# Mutating a minibinder against a Parvibacter caecicola metal-binding protein

The binder covers a broad surface of its target, a metal-binding protein from Parvibacter caecicola. That surface includes loops rich in aromatic residues and cysteines, a short strand and the helices near the C-terminus. The 83-residue minibinder meets it with its first helix, the following loop and its third helix. Every structure and binding outcome here is a computed prediction, with nothing measured.

Target sequence: MELSADLPAQDVDHASFFSNSECPYFPCHEGVESAQFNCLFCYCPLYALGPQCPGSYRYLDNGVKDCSDCLLPHQGEGFAAVVREHWPQVSLLASSAR

Starting binder: SRLLLRRYLSLVREFNAVLSEGMKGKHIGRISKEEAERLRRRAMELARKFGISVKEDASVEEVMLVIQDEIAKLYFEIEALNQ

A model of the two together, with the target as the first chain:
Amino acid sequence: MELSADLPAQDVDHASFFSNSECPYFPCHEGVESAQFNCLFCYCPLYALGPQCPGSYRYLDNGVKDCSDCLLPHQGEGFAAVVREHWPQVSLLASSAR
Amino acid sequence: SRLLLRRYLSLVREFNAVLSEGMKGKHIGRISKEEAERLRRRAMELARKFGISVKEDASVEEVMLVIQDEIAKLYFEIEALNQ
Repeated sequence: MELSADLPAQDVDHASFFSNSECPYFPCHEGVESAQFNCLFCYCPLYALGPQCPGSYRYLDNGVKDCSDCLLPHQGEGFAAVVREHWPQVSLLASSAR
Repeated sequence: SRLLLRRYLSLVREFNAVLSEGMKGKHIGRISKEEAERLRRRAMELARKFGISVKEDASVEEVMLVIQDEIAKLYFEIEALNQ
């Protein structure tokens, strides 16, 4: 990897990917191979975008947004894609809760 | 720096553990009100441990979003050092 000279290259290579093999529910979604299942967004921040979310969702009868079948954040490149494409929107929402 | 990467990895791992225990492999919209409140309290404790400011009355979704904003900021800082 090519972070500063003080950082191990292997740790940089894993910055956008985290596999939580110690999680008893791993992998908690079907449709992504276990070796490619990214746990970095175990909770997806795009949930905060409501109906403007680019992922797969439906609203249940009680009004709850249900993303149980969405694989967007869990793809191997899912974390990187979300933070590169959507973070200004997410960061604005996060700032109101600080 | 190595401090930056260490903070990032620790926060990612600890937050993931909080989510695993709190959501139990379910989607946030499918956990009970009691489960959501326990998760909120655990996430608030984690934010405090890492010096992350979150308003006292934040919802569970709000505190998780703030923690993820910190993770993303650290990620961008690590990426910038790589350039």

Each variant is made from, and compared with, the best design so far, called the parent sequence.

## 1. Positions 12, 24, 65 and 78

Is predicted binding gained or reduced with Val12Glu, Lys24Arg, Leu65Gln and Ile78Tyr? Greatly reduced, so the parent sequence stays.

In the third helix, Leu65 lies against the target's Pro45, Val90, Leu93 and Ala94, whereas Gln65 reaches only Ala48. In the first helix, Glu12 keeps target Leu40 but loses Phe18. Arg24 still meets target Tyr25, and Tyr78 adds contact with Ala15. Putting polar groups into two hydrophobic sites is a plausible cost, though no mutation can be blamed individually.

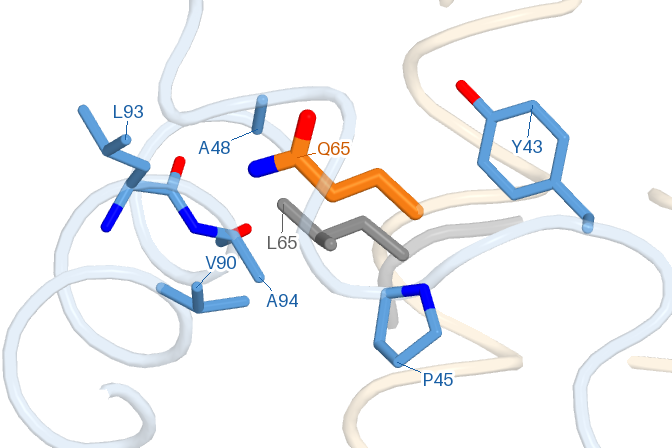
Leu65Gln near target Pro45, Ala48, Val90, Leu93 and Ala94, with the old side chain gray, the new one orange and target residues blue. Only one of the repeated predictions is pictured each time, with dashes for its possible hydrogen bonds; some don't hold up in repeat predictions, and the text doesn't count them.

## 2. Position 9

What happens to predicted binding if we go with Leu9Trp? It improves, and this variant becomes the parent sequence.

Leu9, in the first helix, has no consistent partner. The larger tryptophan reaches the target's Ala15 and Phe18, and binder Ile78 now touches Ala15 too. The indole ring may help by covering exposed nonpolar surface.

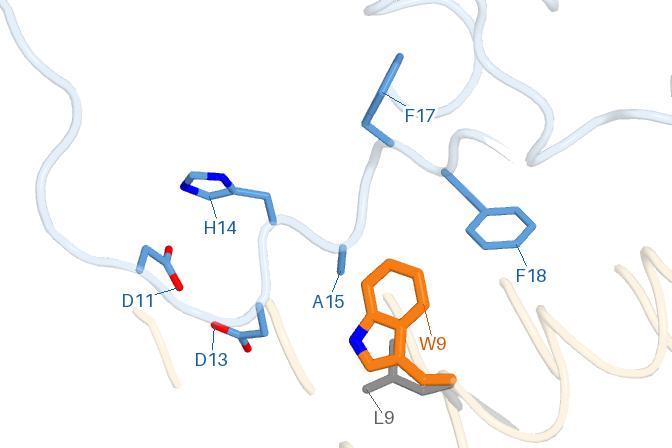
Leu9Trp beside target His14, Ala15 and Phe18.

## 3. Position 65

Would you expect Leu65His to improve on the parent sequence? It is predicted to be roughly equal, and is not kept.

Histidine retains the target's Pro45 and Leu93, gives up Ala48, Val90 and Ala94, and rests against Tyr43 with a hydrogen bond. Elsewhere, binder Asn16 loses its bond to the backbone of target Cys39. The new interaction may offset these losses, so this site is not strictly reserved for hydrophobic residues.

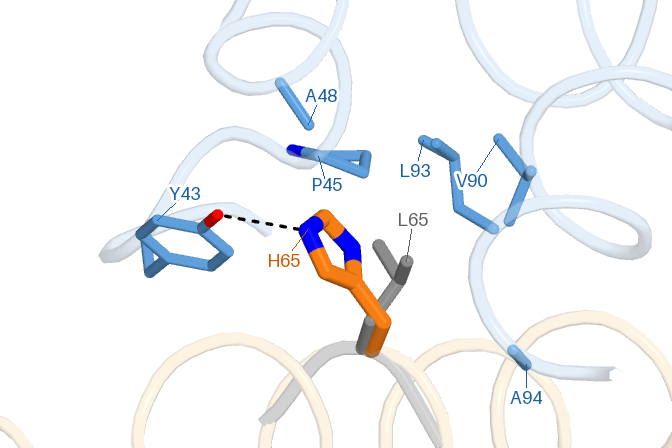
Leu65His among target Tyr43, Pro45, Val90 and Leu93.

## 4. Positions 24, 28, 70 and 72

Do Lys24Leu, Ile28Gln, Glu70Tyr and Ala72Ser strengthen or weaken predicted binding? They weaken it sharply, and are discarded.

In the binder's loop, residue 24 shifts from target Tyr25 to Tyr43. Gln28 keeps isoleucine's partners, Tyr43 and Tyr47, and bonds to the Cys44 backbone. Nearby, binder His27 loses target Tyr47 and Cys67, and Met23 trades Cys42 for Tyr25. In the third helix, Tyr70 finds no stable partner, while Ser72 touches target Val83 as well as Trp87. The rearranged loop contacts could be responsible, but the four effects cannot be separated.

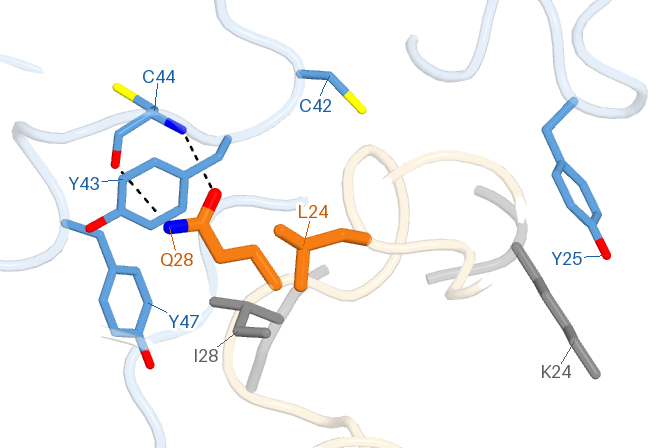
Ile28Gln and Lys24Leu near target Tyr25, Tyr43, Cys44 and Tyr47.

## 5. Position 9

What does Trp9Val do to predicted binding? Binding gets weaker, so Trp9 stays.

Valine touches the target's Leu7 but misses Ala15 and Phe18, and binder Ile78 also loses Ala15. Shorter reach may matter. So may the backbone, since a side chain branched at its beta carbon generally suits a helix less well.

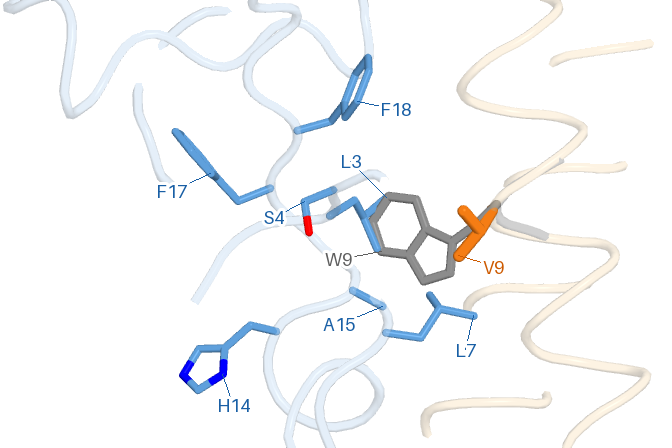
Trp9Val near target Leu7, Ala15 and Phe18.

## 6. Position 8

Is the Tyr8Ala variant predicted to be an improvement? No, it is a large step backward, and is dropped.

Tyr8, in the first helix, lies against the target's Ala15 and hydrogen-bonds to its backbone. Alanine does neither, and the neighboring Trp9 slips from target Ala15 toward His14. Tyrosine appears to anchor this part of the interface, with a ring for packing and a hydroxyl for bonding.

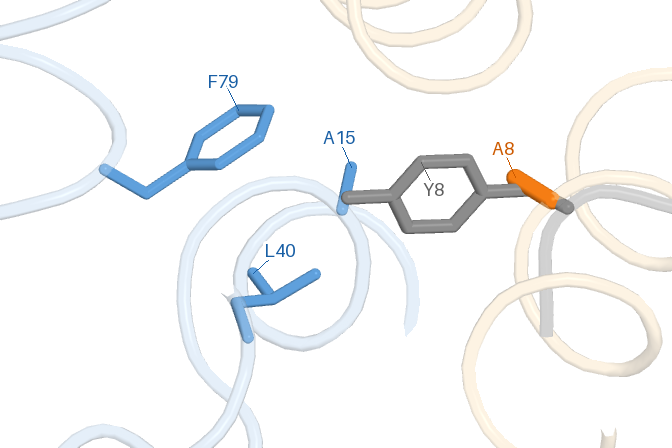
Tyr8Ala beside target Ala15, Leu40 and Phe79.

## 7. Position 8

Is binding expected to rise or fall with Tyr8Trp? It falls, and the parent sequence keeps tyrosine.

Tryptophan preserves both the packing and the backbone bond at target Ala15, and adds Leu40. Binder Arg30 also gains a bond to target Ser68. However, binder Trp9 loses Ala15, Asn16 loses its bond to Cys39, and Gln68 stops packing against Tyr43. The bulkier ring probably disturbs its neighbors' fit, a reminder to look beyond the mutated residue.

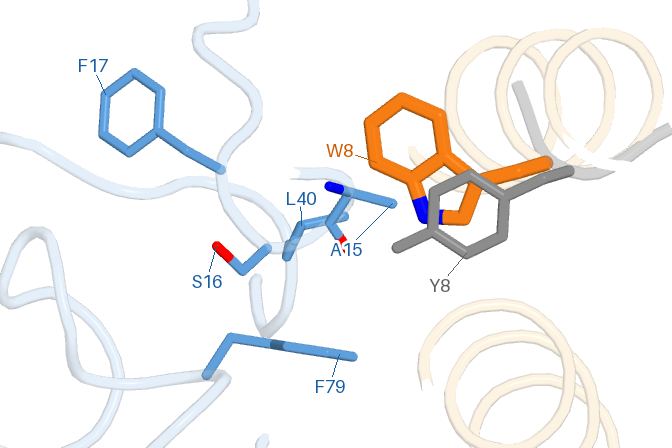
Tyr8Trp near target Ala15, Leu40 and Phe79.

## 8. Positions 19, 27, 53 and 69

What happens if we combine Leu19Gln, His27Asp, Ser53Ala and Asp69Asn? Predicted binding is roughly unchanged, and none is carried forward.

Gln19 keeps target Cys42 and replaces packing on Tyr43 with a bond to its backbone. In the loop, Asp27 loses target Tyr47 and brings a negative charge close to Asp66. Residue 53 only grazes target Arg98 either way. Asn69 keeps its bond to target Trp87 but gives up the Ser91 bond and the Arg98 salt bridge. New hydrogen bonds, from binder Asn16 to target Asn20 and binder Tyr75 to target Arg84, may compensate.

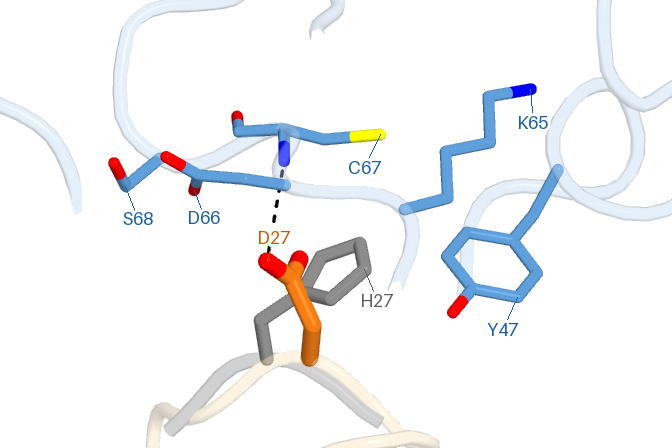
His27Asp beside target Tyr47, Asp66 and Cys67.

## 9. Positions 28, 62, 75 and 76

Does a variant with Ile28Pro, Glu62Gln, Tyr75Phe and Phe76Leu outperform the parent sequence? The prediction is about level, so the parent sequence stands.

Each replacement keeps its target partners: Tyr43 and Tyr47 for Pro28, Ala97 for Gln62, and Val83 for Leu76. Phe75 still covers target Ala15, Ser16, Phe79 and Val83, suggesting that the ring matters more here than the hydroxyl. Elsewhere some packing is lost, while binder Glu79 gains a salt bridge to target Arg84.

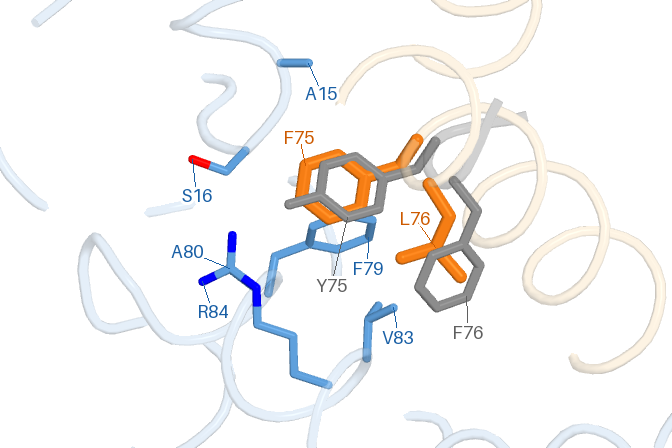
Tyr75Phe and Phe76Leu near target Ala15, Ser16, Phe79 and Val83.

## 10. Position 68

Is predicted binding gained or reduced with Gln68Asp? Gained, and Asp68 enters the parent sequence.

Gln68, in the third helix, touches the target's Phe41, Tyr43, Pro45 and Trp87, and bonds to the Tyr43 backbone. The shorter aspartate keeps only Phe41 and Pro45. Binder Lys73 gains target Trp87, but Met23 loses Cys42 and Leu65 loses Val90. These contacts do not explain the improvement.

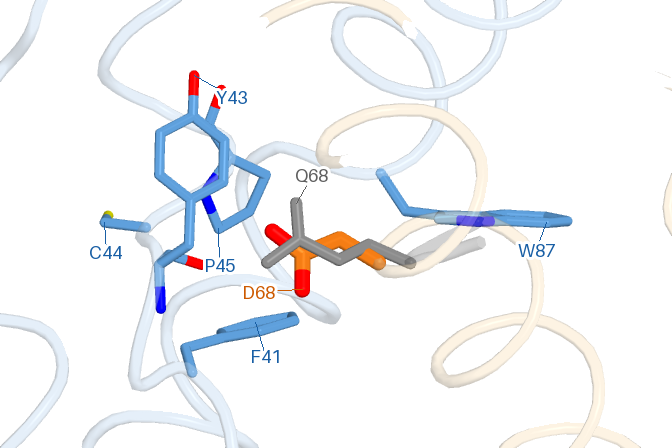
Gln68Asp among target Phe41, Tyr43, Pro45 and Trp87.

## 11. Positions 61, 62, 71 and 72

Where do Glu61Met, Glu62Gln, Ile71Met and Ala72Glu take predicted binding? It gets weaker, and all four are left behind.

All lie in the third helix. Met61 extends from target Tyr47 to Tyr43 and Ala48, Gln62 keeps Ala97, and Met71 leaves Phe79 for Leu40. Glu72 puts a carboxylate against target Val83 and Trp87, while binder Lys73 loses Trp87. A charge on this nonpolar patch may be costly, as may leaving Phe79, but neither is tested alone.

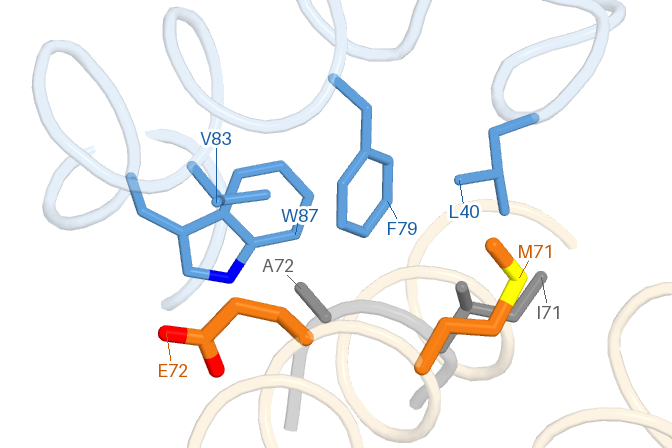
Ala72Glu and Ile71Met near target Leu40, Phe79, Val83 and Trp87.

## 12. Positions 29, 70, 72 and 76

Are Gly29Ala, Glu70Asp, Ala72Gly and Phe76Met together predicted to be an improvement? Yes, and all four join the parent sequence.

Ala29 gives the loop a methyl group against target Asp66. Asp70 forms a salt bridge with target Arg98, which glutamate only brushed. Gly72 largely withdraws from target Val83 and Trp87, while flexible Met76 covers both, as phenylalanine did. Binder Lys73 trades target Trp87 for a bond to Ser91, and His27 loses its bond to the Cys67 backbone. The salt bridge and a roomier fit at Trp87 are both plausible contributors, but the credit belongs to the group.

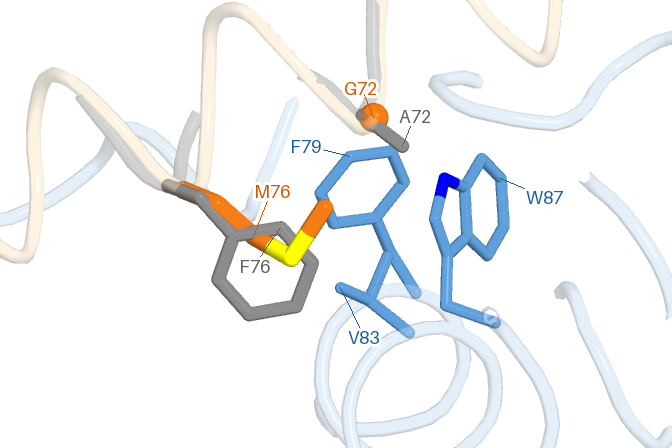
Phe76Met and Ala72Gly beside target Phe79, Val83 and Trp87.

## 13. Position 9

Does Trp9Gln raise or lower predicted binding? Neither; it is about the same, and Trp9 is retained.

Tryptophan now touches the target's His14, Ala15 and Phe18, whereas glutamine has no lasting contact. That packing therefore seems dispensable in this parent sequence. Glutamine suits a helix better than valine does, but so does the original leucine, and contacts alone cannot explain all the results here.

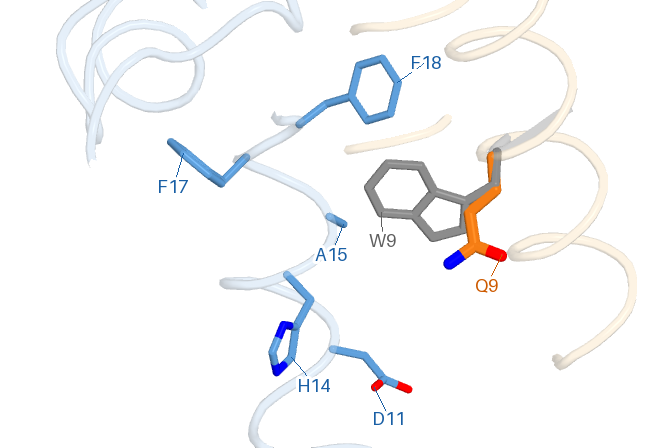
Trp9Gln near target His14, Ala15 and Phe18.

## 14. Position 55

What happens to predicted binding with Lys55His? Very little, so Lys55 remains.

This loop residue makes a backbone-to-backbone hydrogen bond with target Ala97. Histidine loses lysine's packing there but preserves the bond. Since that bond needs no particular side chain, it may account for the tolerance.

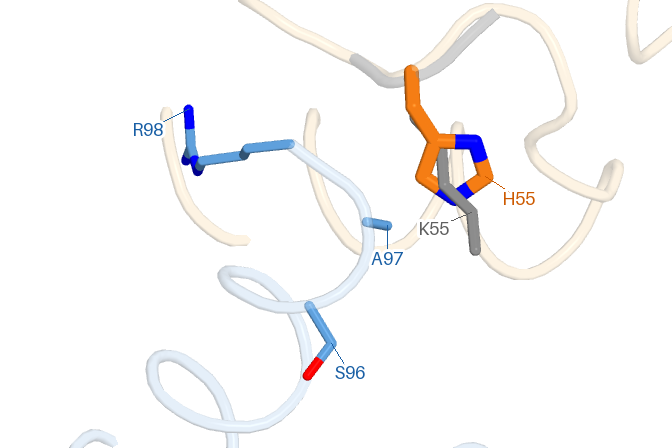
Lys55His beside target Ser96, Ala97 and Arg98.

## 15. Position 29

Is Ala29Ser predicted to do better than the parent sequence? No, it is roughly equal, and is not adopted.

Serine keeps the loop's contact with target Asp66 and adds a hydrogen bond, while binder Trp9 loses target His14. A new hydrogen bond often gains little because both partners must give up bonds to water, which may be the case here.

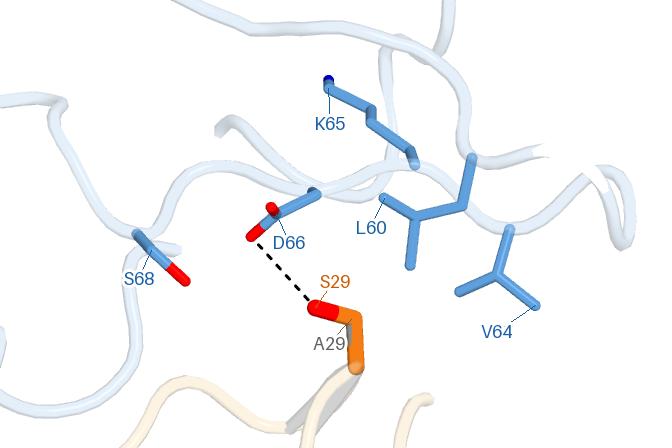
Ala29Ser near target Val64, Asp66 and Ser68.

## 16. Position 66

Is predicted binding gained or reduced with Val66Thr? It is essentially unchanged, and valine stays.

In the third helix, Val66 touches the target's Ala94, Ala97 and Arg98. Threonine loses Ala94, keeps the others and gains a hydrogen bond to Arg98 through the binder's backbone. Binder Trp9 again loses target His14. The similar shapes of valine and threonine probably make the exchange easy.

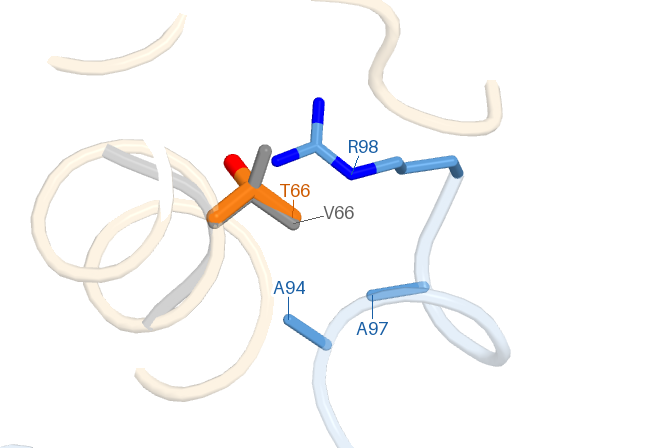
Val66Thr beside target Ala94, Ala97 and Arg98.

## 17. Position 2

What happens if we go with Arg2Met? Predicted binding hardly moves, and the parent sequence is kept.

At the start of the first helix, Arg2 only skims target Leu7, and methionine makes no persistent contact. The position seems too peripheral for its charge to matter much.

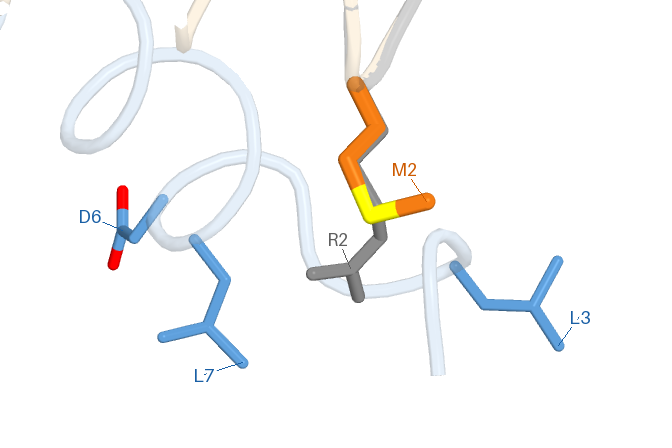
Arg2Met near target Leu3, Asp6 and Leu7.

## What this target wants from a binder

The best design carries Leu9Trp, Gly29Ala, Gln68Asp, Glu70Asp, Ala72Gly and Phe76Met. It is predicted to bind far better than the starting binder, with a confidently modelled interface.

Final binder: SRLLLRRYWSLVREFNAVLSEGMKGKHIARISKEEAERLRRRAMELARKFGISVKEDASVEEVMLVIDDDIGKLYMEIEALNQ

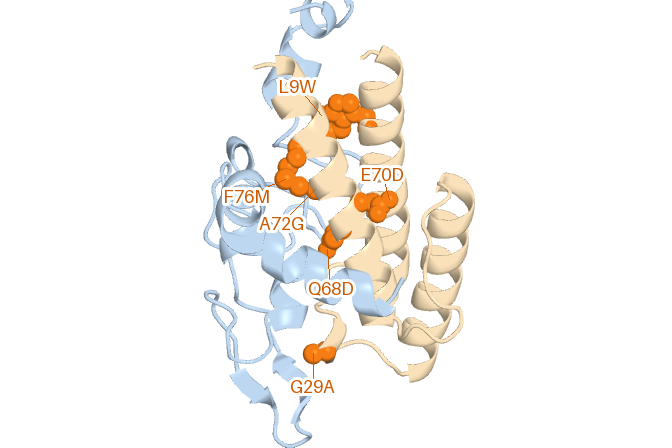
The whole final complex, with the target pale blue, the binder pale orange and side chains that differ from the start as orange spheres.

In the first helix, the predictions most clearly favor Tyr8 against target Ala15, over both a small residue and a bulkier ring. Trp9 improves on leucine and valine, although glutamine matches it in a later parent sequence. Val12 and Asn16 meet target Phe18, and Asn16 bonds to the Cys39 backbone. In the loop, the favored design puts His27 and Ile28 against target Tyr47, and Ala29 and Arg30 at Asp66, with serine equally acceptable at 29.

Along the third helix, the predictions favor leucine or histidine at 65 and aspartate at 68, both beside target Pro45. Ile71, an aromatic ring at 75 and Met76 cover the target's Phe79, Val83 and Trp87, while Asp69 and Asp70 pair with Arg98. Positions 2, 55 and 66 tolerate the replacements tried.

The predictions disfavor alanine or tryptophan at 8 and valine at 9. They also suggest caution with glutamate at 12, glutamine at 28 or 65, and serine or glutamate at 72, although that evidence comes only from combined mutations.